# Minibinder variants against a DUF5071 domain-containing protein

The target is a DUF5071 domain-containing protein from Hyphomicrobiales.

Target sequence: MIDVKGLIPRDKHDLDAVTTIQEAGYPAIAPILDELMEWTADGNWPVAHPLARFLSTLGRPIIEPVLRVLRGDDPTFKYFCLVTIVSALPVDVLKALESDLRRLAVNPSRWDKAEGVHEEAEAALLRLRS

Starting binder: MIISEGEFQERLEPLAAALRQVPEENARALVERFLEANKDILTEAQIDQVFEVYREYMKWVRSQ

The predicted pose of the binder on its target:
Amino acid sequence: MIDVKGLIPRDKHDLDAVTTIQEAGYPAIAPILDELMEWTADGNWPVAHPLARFLSTLGRPIIEPVLRVLRGDDPTFKYFCLVTIVSALPVDVLKALESDLRRLAVNPSRWDKAEGVHEEAEAALLRLRS
Amino acid sequence: MIISEGEFQERLEPLAAALRQVPEENARALVERFLEANKDILTEAQIDQVFEVYREYMKWVRSQ
Repeated sequence: MIDVKGLIPRDKHDLDAVTTIQEAGYPAIAPILDELMEWTADGNWPVAHPLARFLSTLGRPIIEPVLRVLRGDDPTFKYFCLVTIVSALPVDVLKALESDLRRLAVNPSRWDKAEGVHEEAEAALLRLRS
Repeated sequence: MIISEGEFQERLEPLAAALRQVPEENARALVERFLEANKDILTEAQIDQVFEVYREYMKWVRSQ
């Protein structure tokens, strides 16, 4: 019996875990999806970019985890979520984020603005305009 | 009482320099301490300039 919690990276360098996660795929990793999101919170971590690329391929299942980040209180996490996951989403998935992207672009907090969250939200909104 | 623009820049320059000396994870705390230490003498526009210093620092960090 495979315990999917055992697939969660053990540290920021655990690239073997990322490979195993990619091989297991969705829906197998669904129970740990929020934990996997957290390992993308700092783009400087070696696991962050390959994991973010995998998460960006999941389609609609990634919407609620992304919304939890964008509605949260961590500007650095919002920034990396926008540049590493949201930037790679197909337009049909990206549309589900539109109202939250507009809020971040129009009404950023000072810390959100300092991290550049508003600019990255605007970049995502440009992808929605044909 | 609000400080002059020149006096503000003299306080801001050491903050910008200090940001390049601390670990990245400590940078936000440094800005927060600066804002708290000066909260009674800064205009809103000057507070915005402090955040622009932090933003420029983060752009620099991310470009390394």

All structures and binding effects here are computed, not measured, and may be mistaken.

Step 1. F51L changes a residue in binder helix 3 that rests against target R110 and W111. Computed binding goes up sharply, and the variant becomes the current lead. L51 keeps both contacts and adds target A114. In helix 2, binder E24 gains a hydrogen bond to target N44 and binder R28 a salt bridge to target D74, although binder E25 approaches the like-charged target D42. The smaller leucine may let both helices settle more favorably.

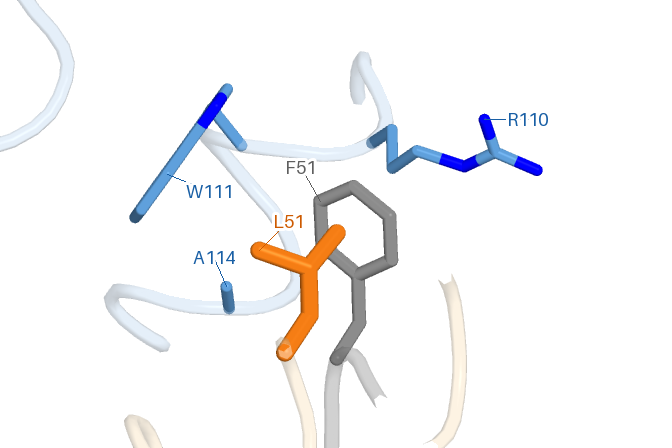
F51L beside target R110, W111 and A114, with the old side chain gray, the new one orange and target residues blue. Dashes in these pictures mark polar contacts in a single prediction; only those that persist from model to model count as bonds in the text.

Step 2. R55H replaces a helix 3 arginine that touches target A114 and forms a salt bridge with target E119. Predicted affinity is higher, so the mutation is kept. H55 still touches A114 and hydrogen-bonds to both its backbone and E119. A compact side chain may suit this spot better than a long one.

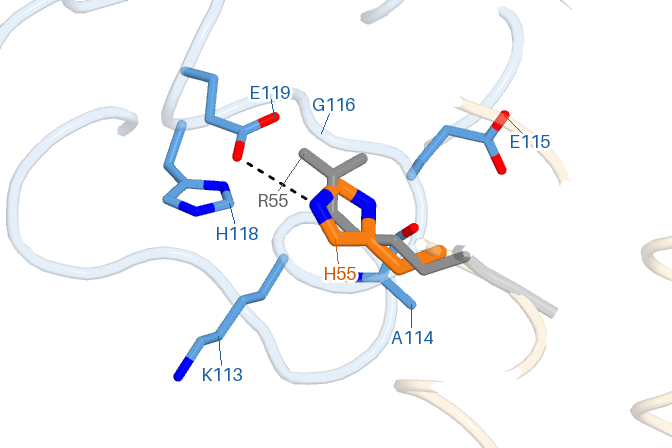
R55H with target A114, E119 and their neighbors.

Step 3. E24T removes the helix 2 glutamate that hydrogen-bonds to target N44. The variant is expected to be a weaker binder than the current lead and is dropped. T24 makes no lasting contact, probably because it is too short. Among other shifts, binder R28 meets target P75 but loses a hydrogen bond to target T76.

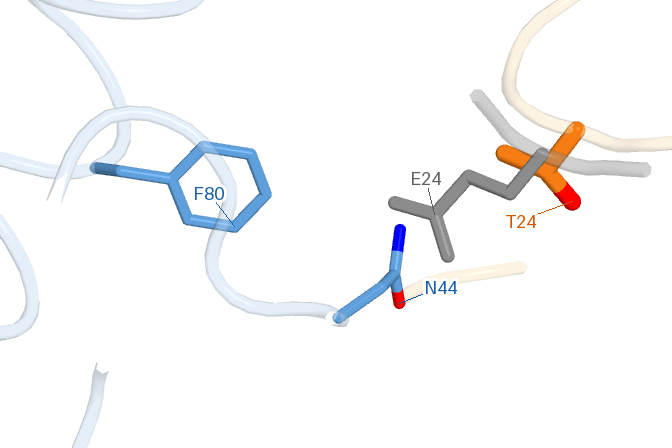
E24T near target N44 and F80.

Step 4. L51F restores phenylalanine where leucine touches target R110, W111 and A114. The result is far inferior by the score. F51 reaches the same three residues, but binder E24 and R28 lose their links to target N44 and D74. This mirrors step 1 and suggests that bulk here disturbs the seating of helix 2.

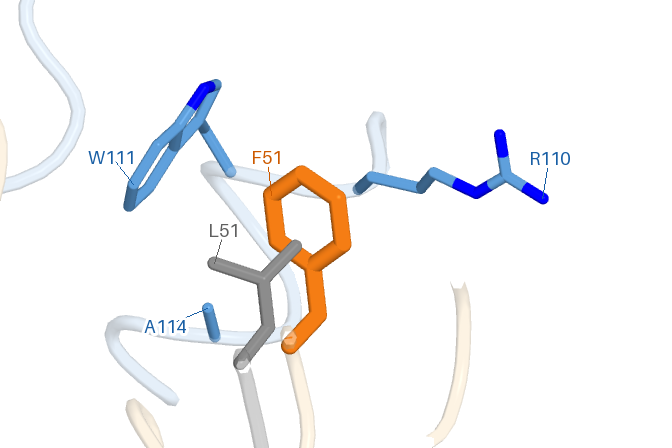
L51F against target R110, W111 and A114.

Step 5. D48T+H55Y alters two helix 3 residues: the aspartate paired with target R110 and the histidine bonded to target A114 and E119. By the model, this variant is much less likely to bind. It has no reliable placement on the target, so its contacts cannot be read. The lost charge, the large tyrosine or both could be responsible.

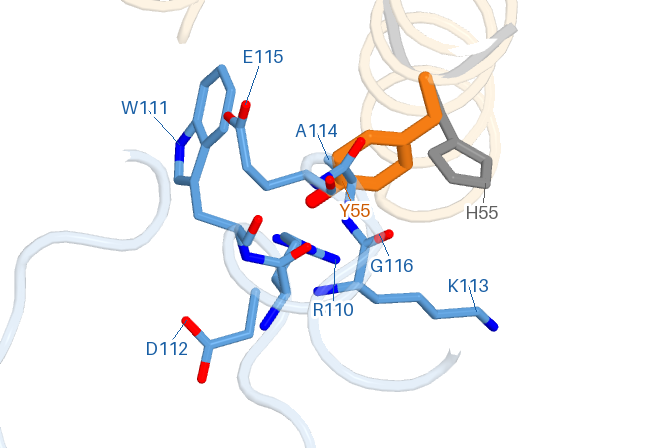
H55Y, with the variant overlaid on the earlier design's pose, near target K113, A114 and E115.

Step 6. E32D shortens a helix 2 side chain that lies against target W111. Computed binding goes down steeply, and E32 stays. D32 has the same charge but only grazes the tryptophan, so the extra methylene of glutamate probably matters for covering the ring.

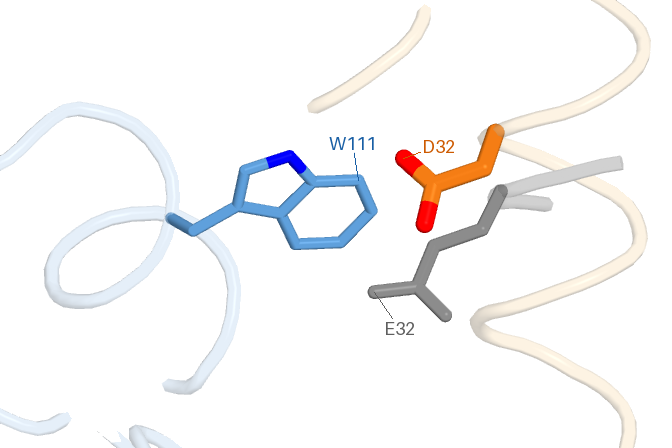
E32D next to target W111.

Step 7. R62W swaps out a helix 3 arginine that leans on target Y79 and pairs with target E115. Predicted affinity is far lower. No dependable bound arrangement emerges, which leaves the reason uncertain, but tryptophan cannot form the salt bridge and may be too bulky.

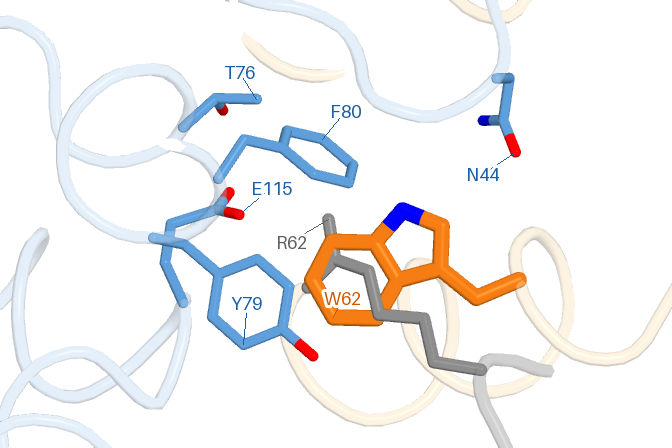
R62W with target Y79, F80 and E115.

Step 8. L51I puts an isomer in place of the leucine contacting target R110, W111 and A114. The variant is expected to be a much weaker binder. I51 touches all three, yet binder E24 and R28 again lose their bonds to target N44 and D74. Branching next to the backbone may change how the helices sit, even at equal volume.

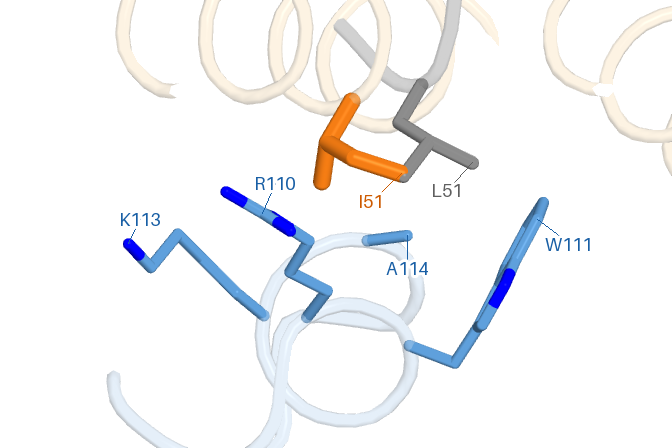
L51I among target R110, W111, K113 and A114.

Step 9. H55G+M58L removes the histidine bonded to target A114 and E119 and replaces a helix 3 methionine that has no persistent target contact. The pair is superior by the score, and both mutations join the current lead. G55 hardly reaches A114, while L58 rests on target E115. Binder L35 now meets target W111, binder E24 lies against target N44, and binder R62 bonds to the E115 backbone, though binder L51 and Y54 lose some packing. The new contacts may outweigh those lost, but neither mutation can be credited alone.

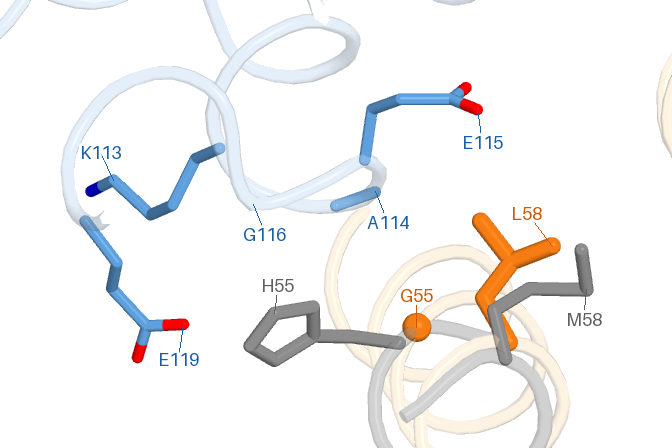
H55G+M58L near target A114, E115 and E119.

Step 10. A18G trims a helix 1 alanine that has no regular contact with the target. Computed binding is essentially unchanged, and the current lead keeps A18. Glycine makes no contact either, which probably explains the indifference.

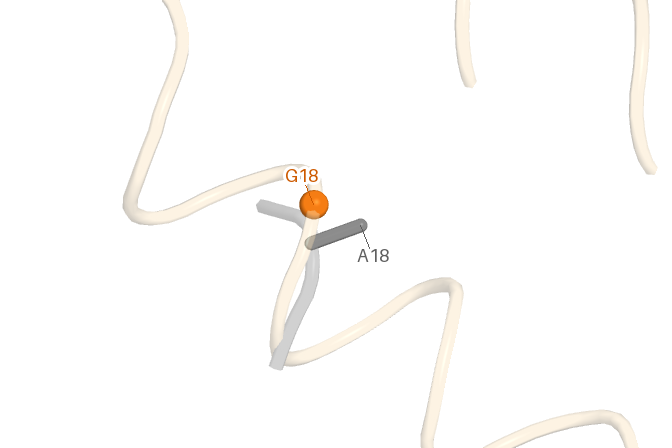
A18G, with no target residue close enough to draw.

Step 11. L51R introduces a charge where leucine sits against target R110 and W111. The model finds binding far less likely and cannot place the binder with confidence. A long, positive side chain beside R110 plausibly brings both crowding and repulsion.

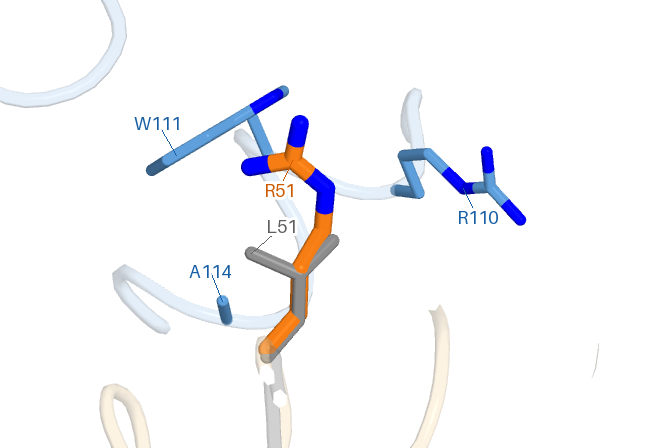
L51R, overlaid on the earlier design's pose, with target R110, W111 and A114.

Step 12. I2V shortens a residue in the binder's N-terminal loop that does not engage the target. Predicted affinity stays about level, and the mutation is not kept. V2 likewise remains clear of the interface.

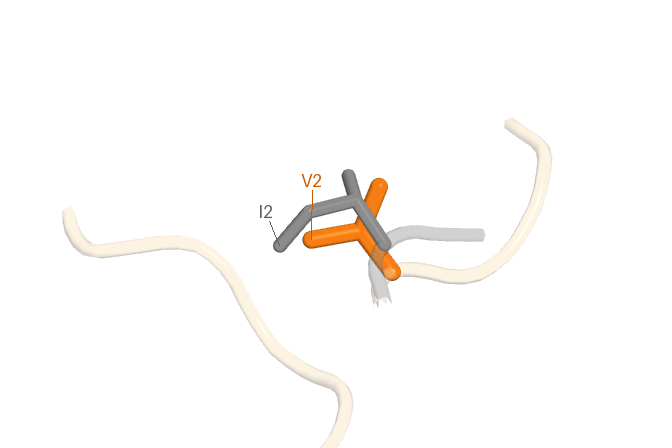
I2V, with no target residue within drawing range.

Step 13. R62P replaces the arginine that touches target Y79 and holds target E115 through a salt bridge and a backbone hydrogen bond. Computed binding goes down by a wide margin. There is no trustworthy pose to inspect. Like tryptophan, proline lacks the positive charge, and it may also distort the end of helix 3.

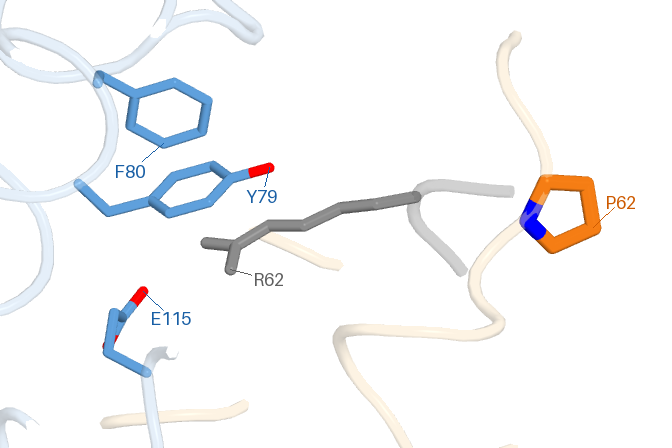
R62P, overlaid on the earlier design's pose, with target Y79, F80 and E115.

Step 14. D48L exchanges the aspartate paired with target R110 for a nonpolar residue. This variant is far inferior to the current lead by the score. L48 touches R110 without a salt bridge, and binder I47 loses its contact with that arginine. The charge pair appears important and may also hold R110 in position. Its loss could have contributed in step 5.

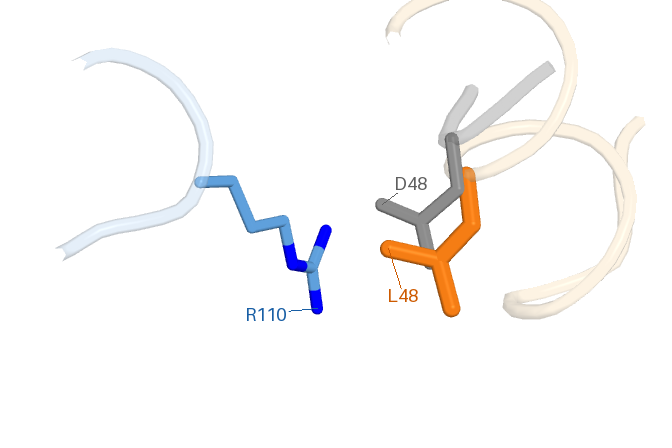
D48L beside target R110.

Step 15. N26D adds a negative charge at a helix 2 position with no stable target contact. The variant is about as likely to bind as the current lead, by the model, and N26 stays. D26 finds no partner on the target, so the charge seems to matter little.

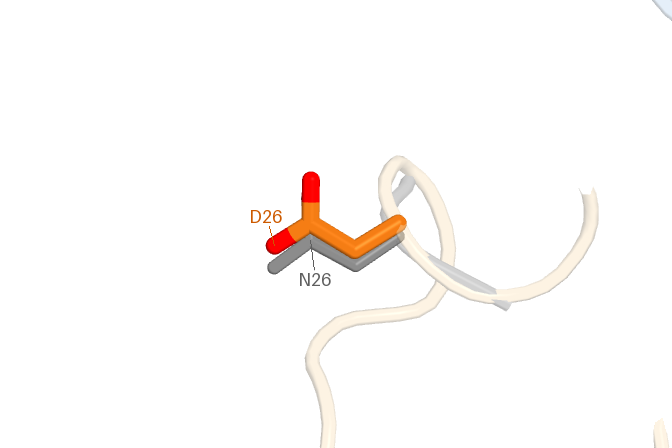
N26D, with no target residue near enough to show.

Step 16. E25D+L51V shortens two binder residues: the glutamate that pairs with target K12 near target D42, and the leucine on target R110 and W111. Predicted affinity is lower, and the current lead stands. D25 has no lasting contact, while V51 keeps both of its neighbors. Binder R62 gains target F80, but binder R28 loses its bonds to target D74 and T76, and binder E24 its packing against target N44. Valine may act as isoleucine does, though the two mutations cannot be separated here.

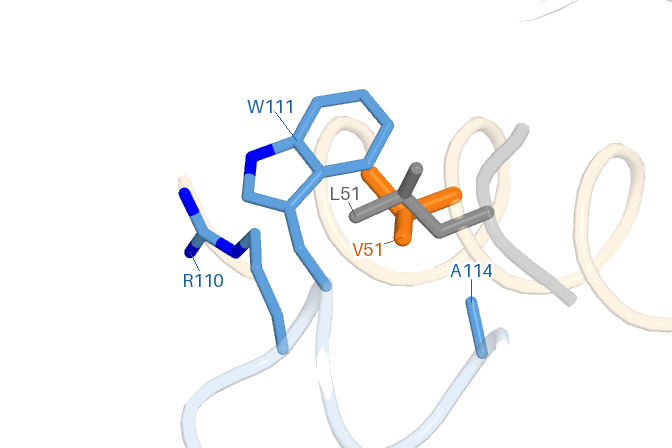
L51V with target R110, W111 and A114.

The best design overall is the lead from step 9, F51L+R55G+M58L relative to the start, and it is expected to be a far stronger binder than the starting design.

Final binder: MIISEGEFQERLEPLAAALRQVPEENARALVERFLEANKDILTEAQIDQVLEVYGEYLKWVRSQ

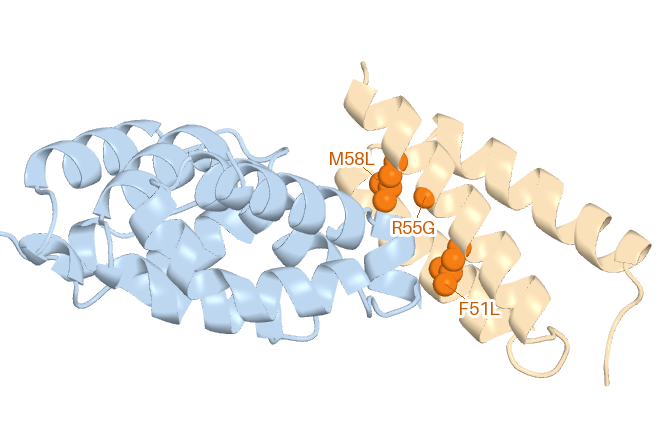
The final complex, with the target pale blue, the binder pale orange and side chains that differ from the start as orange spheres.

The predictions favor a binder that surrounds target R110 and W111 with helices 2 and 3. Leucine is preferred at binder position 51, touching both. R110 calls for a negative partner at binder 48, supported by binder E44 and I47. W111 is covered by binder R28, V31, E32, L35 and Y54, and position 32 appears to need the reach of glutamate.

Around this center, the model favors arginine at binder 62 for target Y79 and E115, and glycine at 55 together with leucine at 58. In that design, binder K59 pairs with target E119. Long polar side chains on helix 2 complete the interface, with binder E24 reaching target N44, binder E25 target K12, and binder R28 target D74 and T76.

The predictions argue against aromatic, beta-branched or positive residues at binder 51, removing the charge at 48 or 62, and shortening 24 or 32. The mutations tried at binder 2, 18 and 26, outside the interface, make little computed difference.